User: The target is a DUF2591 domain-containing protein from Burkholderiaceae.

Target sequence: MDAMSLKGAQLDYWVACAERQNGHAESDAIPTPPPAFSSDRALADAIIDREGIVVVLAVDAEFGNQYIAGAGPANAYGFPNASDGLWMGDGRLEAAMRCYVDRTFTPQRATD

Starting minibinder: MEPKVEVEVGDDGKTYTIRIGKVVFIVKVPNPKDLSEEQLEELKKVAREFYKKYKDAMKKKFQ

Predicted starting complex, target first:
């Protein structure tokens, strides 16, 4: 699974899977369609705040605007910790949810 | 050669606007204050490090 390729309902589905994996789901069943985590601000912000995800806006003349998500807490100057990776999106919620999914399911963190 | 970094506190007093080359980062800070010379240099160092990671990520995305 490549979190950076996830969009819309597919991203929402994997966020729901991550919520269940991490013990935050209200039930064992994942709704069809999944909750709109990547487009509903209230749903996404609850995860963002709980998980300490930091999102930065990059206004880039070469590549256009990019939202960049990373691990928190932010340093004193508002940047995420980039050593674990950066996740990008066309919107704040998309970038943050890709970050959450990837950090939940990526094996590279299993080798601590 | 290190890129020049320009830092400005946003009009709402809750963000930094950080210019590095042709990229502007807008970062949310919990409690922005006037920075000492030492703090400003540390912010610029942090911003340069983040900029490098960002450019590497953008190269991979648009290869």
């Amino acid at each position: 699974m490549d979190a950076m390729s996830l969009k819309g309902a597919q991203l929402d589905y994997w966020v729901a899977c991550a919520e269940r994996q991490n013990g935050h789901a209200e039930s064992d069943a994942i709704p069809t369609p999944p909750p709109a985590f990547s487009s509903d601000r209230a749903l996404a912000d609850a995860i963002i705040d709980r998980e300490g995800i930091v999102v930065v806006l990059a206004v880039d003349a070469e590549f256009g605007n990019q939202y960049i998500a990373g691990a928190g807490p932010a340093n004193a100057y508002g940047f995420p910790n980039a050593s674990d990776g950066l996740w990008m999106g066309d919107g704040r919620l998309e970038a943050a949810m890709r970050c959450y999914v990837d950090r939940t399911f990526t094996p590279q963190r299993a080798t601590d | 050669m290190e890129p020049k970094v320009e830092v400005e506190v946003g009009d709402d007093g809750k963000t930094y606007t950080i210019r590095i080359g042709k990229v502007v980062f807008i970062v949310k800070v919990p409690n922005p204050k006037d920075l000492s010379e030492e703090q400003l240099e540390e912010l610029k160092k942090v911003a340069r490090e983040f900029y490098k990671k960002y450019k590497d990520a953008m190269k991979k995305k648009f290869q």

Expert: All structures and binding effects here are computed rather than measured, so they may be mistaken.

User: Binder L43, in the helix, rests against target Y77. Does L to V at position 43 make this a better binder?

Expert: No, it's predicted to be no different. Valine still reaches Y77, so leucine's extra length seems unnecessary. The starting design remains the template, the best so far, on which each candidate is built.

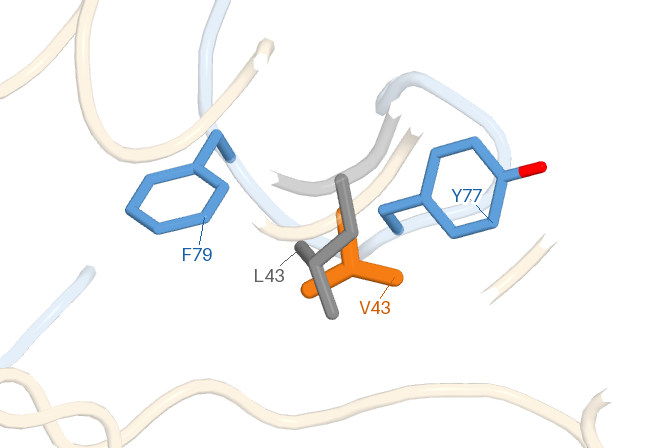
L to V at position 43 beside target Y77 and F79, with the old side chain gray, the new one orange and target residues blue. Only one of the repeated predictions is pictured each time, with dashes for its possible hydrogen bonds; some don't hold up in repeat predictions, and the text doesn't count them.

User: Binder K22, in a loop, makes a backbone hydrogen bond with target A61. Does K to Y at position 22 compromise binding relative to the template?

Expert: No, it's expected to match the template, which stays. The bond persists, presumably because it doesn't involve the side chain.

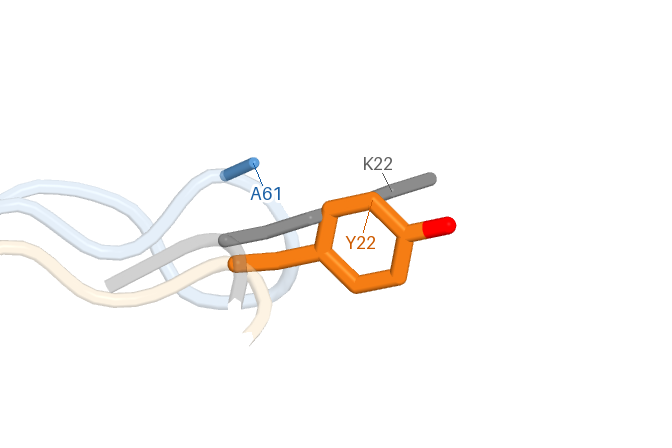
K to Y at position 22, with target A61.

User: Quick q: binder V23, in the third strand, lies against target D60. Does V to T at position 23 make it bind better?

Expert: Yes, predicted binding goes up, and this becomes the template. Threonine keeps valine's shape and hydrogen-bonds to D60, which may suit that acidic neighbor. Binder Y54 loses its own bond to D60, though, so the contacts only partly explain the gain.

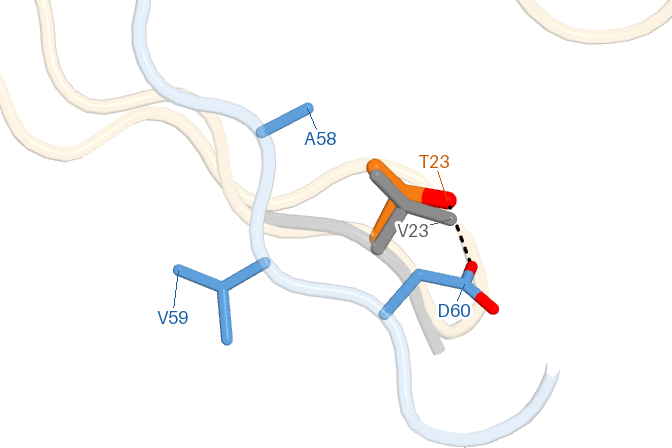
V to T at position 23, with target A58, V59 and D60.

User: In the helix, binder M58 touches target F63 and M88. What is the expected outcome of M to I at position 58?

Expert: Probably unchanged binding, so the template stays. Isoleucine keeps both contacts and adds target Q66. Either medium-sized hydrophobic residue seems to fit.

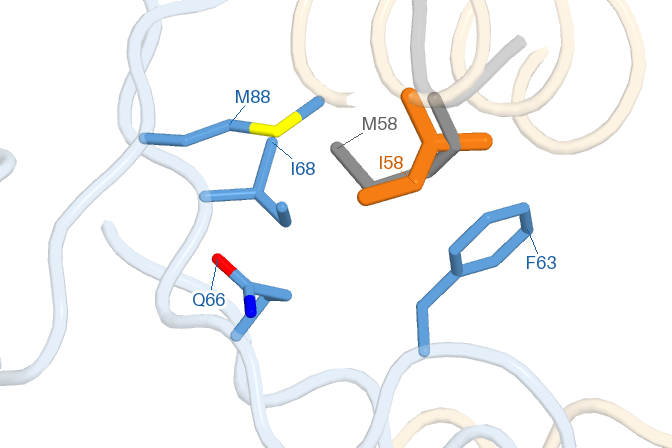
M to I at position 58, with target F63, Q66, I68 and M88.

User: Binder K22 now only grazes target V59, D60 and A61, while V46 in the helix meets target F79. Could K to H at position 22 with V to I at position 46 weaken the interaction?

Expert: Unlikely; it's predicted to stay similar, and neither is kept. Histidine remains peripheral. I46 adds target Y77 while binder L43 loses F79, so the packing may simply be redistributed.

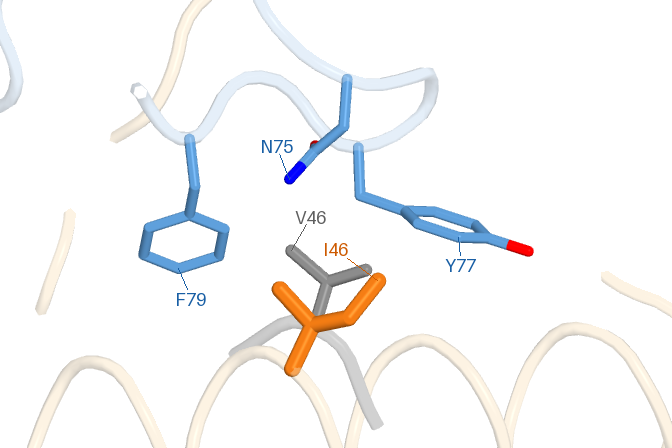
V to I at position 46, with target N75, Y77 and F79.

User: Binder V24 pairs its strand backbone with target V59, and M58 contacts target F63 and M88. Do V to Y at position 24 and M to W at position 58 improve the binder?

Expert: No, the prediction is far worse, and both are dropped. Y24 adds packing on V59 and W58 reaches target Q66, but binder I26 loses its packing on target L57, and binder F62 leaves F63. Two large rings may displace their neighbors.

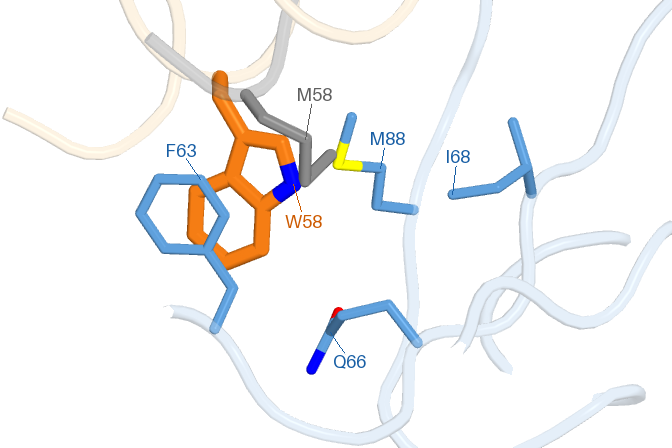
M to W at position 58, with target F63, Q66, I68 and M88.

User: Binder F25, in the third strand, sits against target V56, A58 and F79, and L43 against target Y77 and F79. Do F to Y at position 25 and L to F at position 43 compromise binding?

Expert: Yes, they're predicted to, so the template stands. F43 keeps leucine's partners, but Y25 loses V56. A hydroxyl may sit poorly in this hydrophobic patch, or the larger residue at 43 may crowd it.

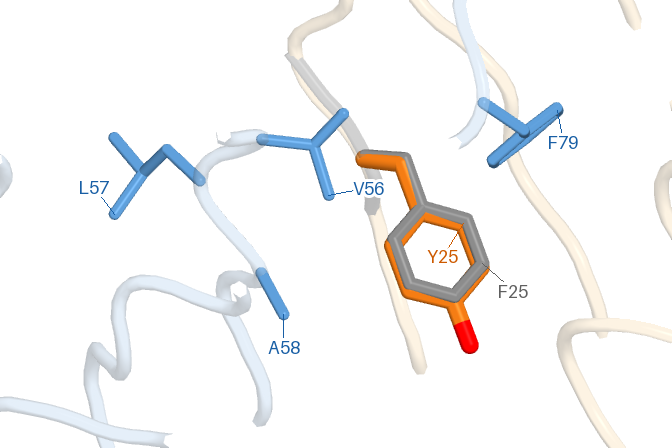
F to Y at position 25, with target V56, L57, A58 and F79.

User: Quick q: with binder V24 bonded to target V59's backbone and M58 against target F63 and M88, do V to M at position 24 and M to W at position 58 help?

Expert: No, modelled binding is worse, and neither carries forward. M24 packs against V59 and W58 adds target Q66, while binder K61 loses M88. Tryptophan appears in both weakened pairs, suggesting it's too bulky, but both also enlarge position 24.

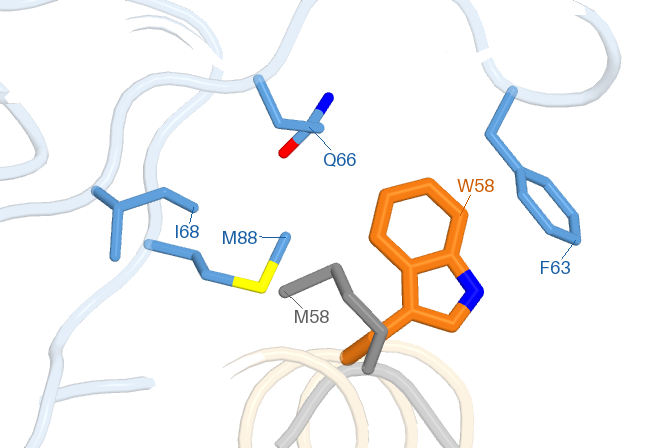
M to W at position 58, with target F63, Q66, I68 and M88.

User: Binder I26, in the third strand, meets target L57 through both a backbone bond and packing, and L43 touches target Y77 and F79. What should I expect from I to K at position 26 with L to Y at position 43?

Expert: Probably diminished binding, so the template stays. K26 keeps both interactions and Y43 adds a hydrogen bond to Y77's backbone, but binder F25 loses target V56. Charge beside a leucine or bulk at 43 could be responsible; the contacts don't settle it.

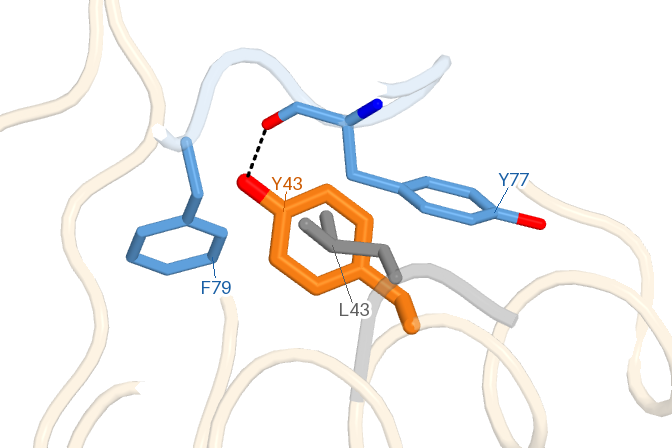
L to Y at position 43, with target Y77 and F79.

User: Binder K22 skims target V59, D60 and A61, and F25 covers target V56, A58 and F79. Could K to R at position 22 with F to I at position 25 weaken the interaction?

Expert: Yes, the prediction is weaker, and both are discarded. Arginine hardly engages the target, and I25 loses A58. Since position 22 tolerates other changes, the missing ring is the likelier cause.

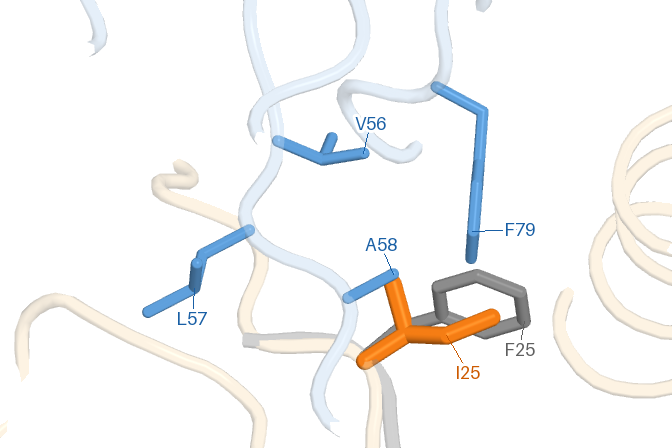
F to I at position 25, with target V56, L57, A58 and F79.

User: From the helix, binder F50 contacts target I68, F79, P80 and L86. Does F to I at position 50 make a better binder?

Expert: No, a far worse one by prediction, so F50 stays. Isoleucine no longer reaches I68. Farther off, binder F25 shifts from target V56 to I68, and binder K61 loses target Q66 and M88. The ring probably fills this hydrophobic hollow and steadies the surrounding interface.

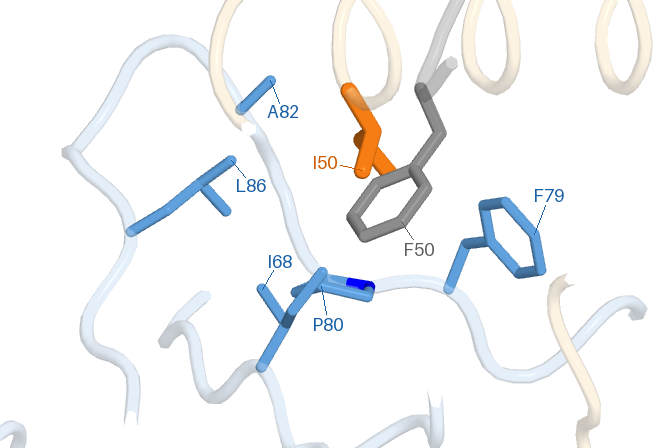
F to I at position 50, with target I68, F79, P80, A82 and L86.

User: Binder F25 lies on target V56, A58 and F79, and F50 on target I68, F79, P80 and L86. Do F to D at position 25 and F to L at position 50 compromise binding?

Expert: Yes, severely in the prediction, and the template is unchanged. L50 retains only F79 and L86. D25 gives up its packing and takes over the backbone bond to target V59 as the strand pairing slips out of register. Removing both rings and adding a charge likely undoes the hydrophobic core.

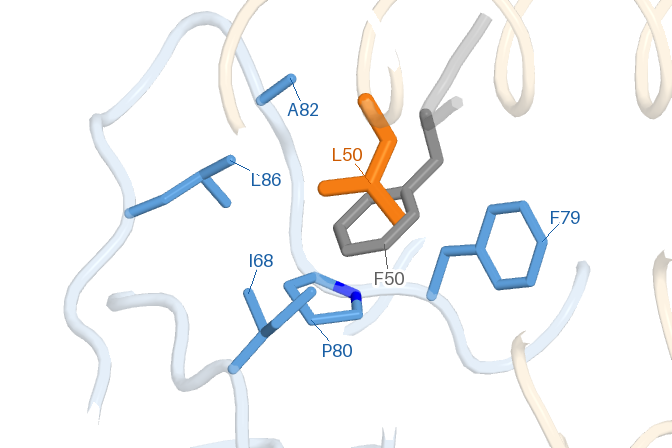
F to L at position 50, with target I68, F79, P80, A82 and L86.

User: Quick q: in the helix, binder A57 just brushes target M88, and M58 touches target F63 and M88. Do A to L at position 57 and M to I at position 58 increase binding?

Expert: Yes, predicted binding rises, and both enter the template. Binder L57 packs against target L86 and M88, I58 keeps methionine's partners, and binder Y54 regains its bond to target D60. Isoleucine alone makes little difference, so the gain probably comes from leucine covering hydrophobic surface that alanine can't reach.

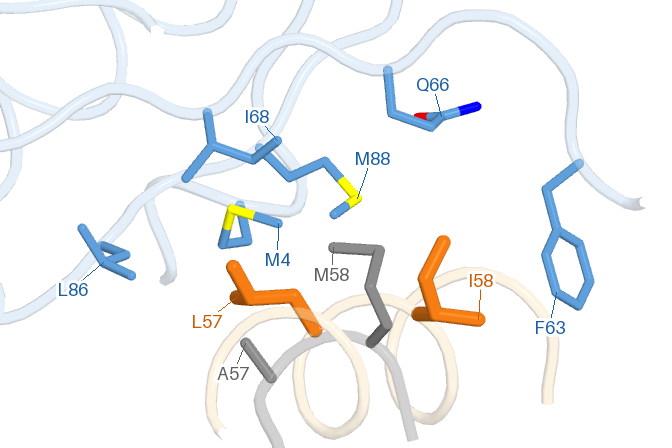
A to L at position 57 and M to I at position 58, with target F63, L86 and M88 among the neighbors.

User: Binder K22 lightly touches target V59, D60 and A61, and I26 packs and backbone-bonds with target L57. What is the expected outcome of K to L at position 22 with I to P at position 26?

Expert: Probably diminished binding, so neither is kept. L22 bonds to A61's backbone and touches target E62. P26 still packs against target L57 but loses the backbone bond. Proline has no amide hydrogen to donate, which plausibly weakens the strand pairing.

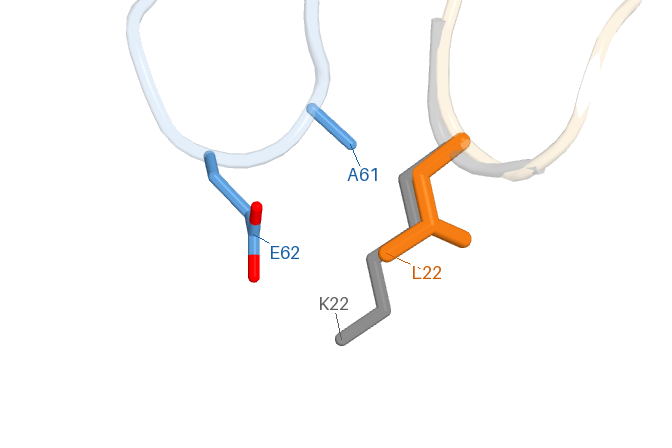
K to L at position 22, with target A61 and E62.

User: Binder L43 touches target Y77, and F50 now spans target V56, I68, F79, P80 and L86. Could L to A at position 43 with F to Y at position 50 weaken the interaction?

Expert: Yes, it's expected to, and the template holds. A43 still meets Y77. Y50 gains target A82 and a hydrogen bond to P80's backbone, but leaves V56 and I68. The hydroxyl may draw the ring out of its hollow, though the smaller residue at 43 could contribute.

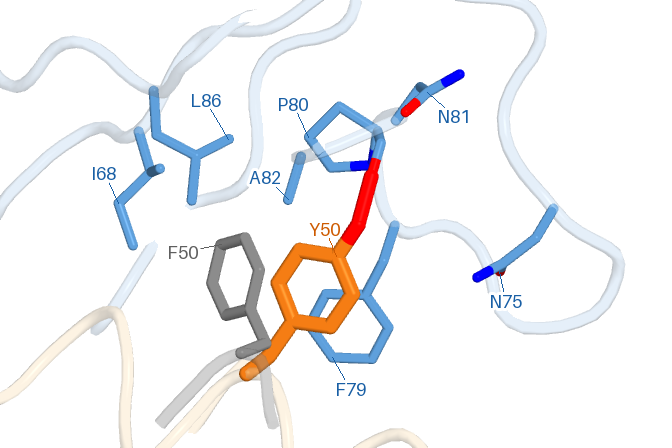
F to Y at position 50, with target I68, F79, P80, A82 and L86.

User: Binder K22 grazes target V59, D60 and A61, and F62, late in the helix, meets target F63 and Q66. Do K to H at position 22 and F to Y at position 62 make a better binder?

Expert: No, it's computed to be about the same, so the template stays. H22 bonds to A61's backbone, and Y62 keeps F63 while hydrogen-bonding to Q66. These bonds may add little because water is an equally good partner at the interface's edge.

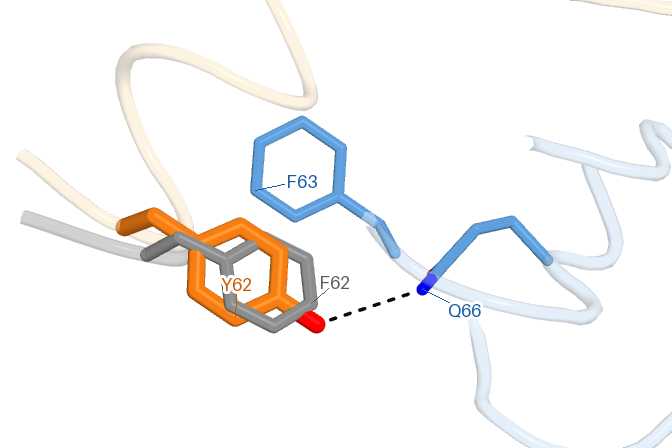
F to Y at position 62, with target F63 and Q66.

User: In the helix, binder Y54 contacts target A58, I68 and M88 and hydrogen-bonds to D60. Binder K61 bonds to target Q66 and forms a salt bridge with D90. Do Y to K at position 54 and K to V at position 61 compromise binding?

Expert: Yes, the predicted loss is large, and both are dropped. K54 forms a salt bridge with D60 and keeps I68, but loses A58 and M88. V61 merely brushes target M4. One new charge pair apparently can't replace the ring's packing and both of K61's polar links.

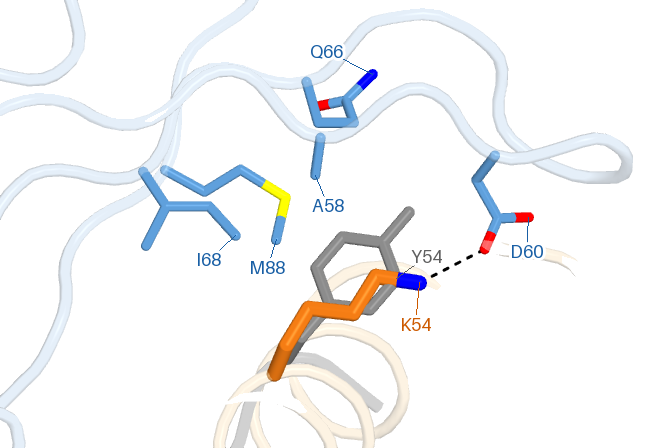
Y to K at position 54, with target A58, D60, Q66, I68 and M88.

User: Quick q: in the third strand, binder T23 hydrogen-bonds to target D60, and V27 rests on target V56, G78 and F79. Do T to V at position 23 and V to T at position 27 increase binding?

Expert: Yes, modelled binding goes up, and this is the new template. V23 returns to simple packing against D60. T27 keeps valine's contacts and adds a hydrogen bond to target Y77's backbone, while binder Y16 gains Y77 and F25 regains F79. Since the earlier comparison favors threonine at 23, T27 is the likelier source, though it isn't tested alone.

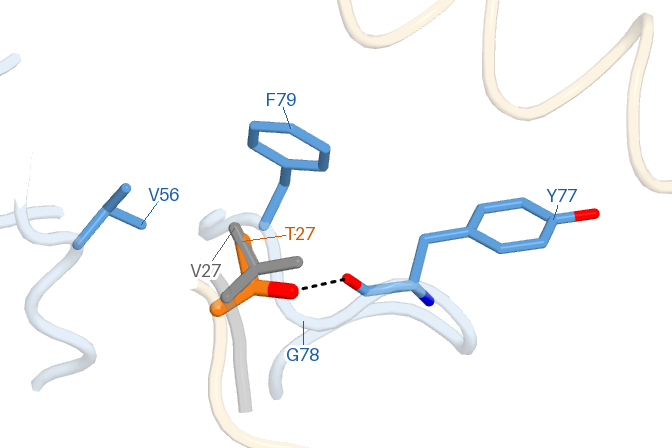
V to T at position 27, with target V56, Y77, G78 and F79.

User: Binder V24 makes a backbone bond with target V59. What is the expected outcome of V to T at position 24?

Expert: Probably unchanged binding, so valine stays. Threonine keeps the bond, and its similar branched shape likely suits the strand equally well.

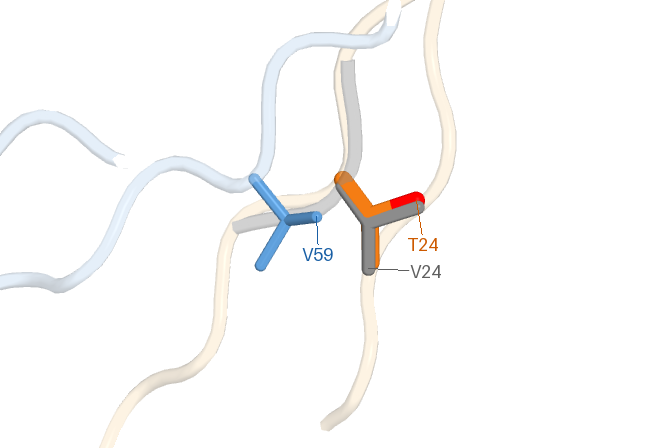
V to T at position 24, with target V59.

User: Which design is best overall, and what does this target want?

Expert: The last template, predicted to bind far better than the start. It carries V to T at position 27, A to L at position 57 and M to I at position 58, with position 23 back to valine.

Final sequence: MEPKVEVEVGDDGKTYTIRIGKVVFITKVPNPKDLSEEQLEELKKVAREFYKKYKDLIKKKFQ

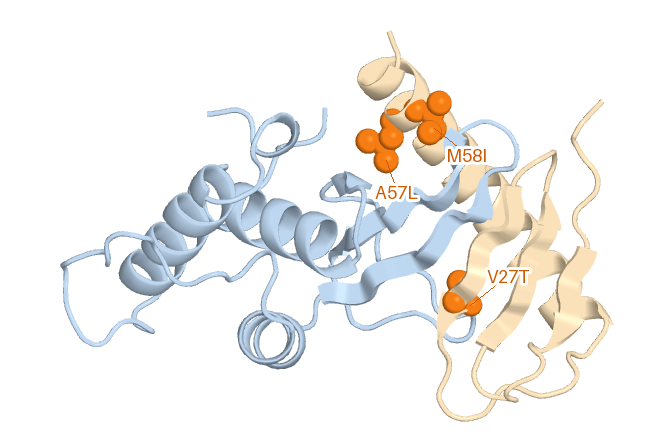
The whole final complex, with the target pale blue, the binder pale orange and side chains that differ from the start as orange spheres.

The predictions favor a binder strand paired with target L57 and V59 through positions 26 and 24, beside a helix covering the hydrophobic face. Phenylalanine at 50, against target I68, F79, P80 and L86, has the clearest support. Paired substitutions also point to keeping phenylalanine at 25, tyrosine at 54 for packing and bonding to target D60, and lysine at 61 for target Q66 and D90.

The likely gains come from leucine at 57, covering target L86 and M88, and threonine at 27, adding a hydrogen bond without sacrificing packing. Medium-sized hydrophobic residues suit 43, 46 and 58, valine or threonine suits 23 and 24, position 62 accepts phenylalanine or tyrosine, and 22 appears permissive.

The predictions disfavor shrinking the ring at 50. Less certainly, because the substitutions come in pairs, they disfavor hydroxyls on the rings at 25 and 50, isoleucine or aspartate at 25, proline or lysine at 26, and bulky residues at 24, 43 or 58.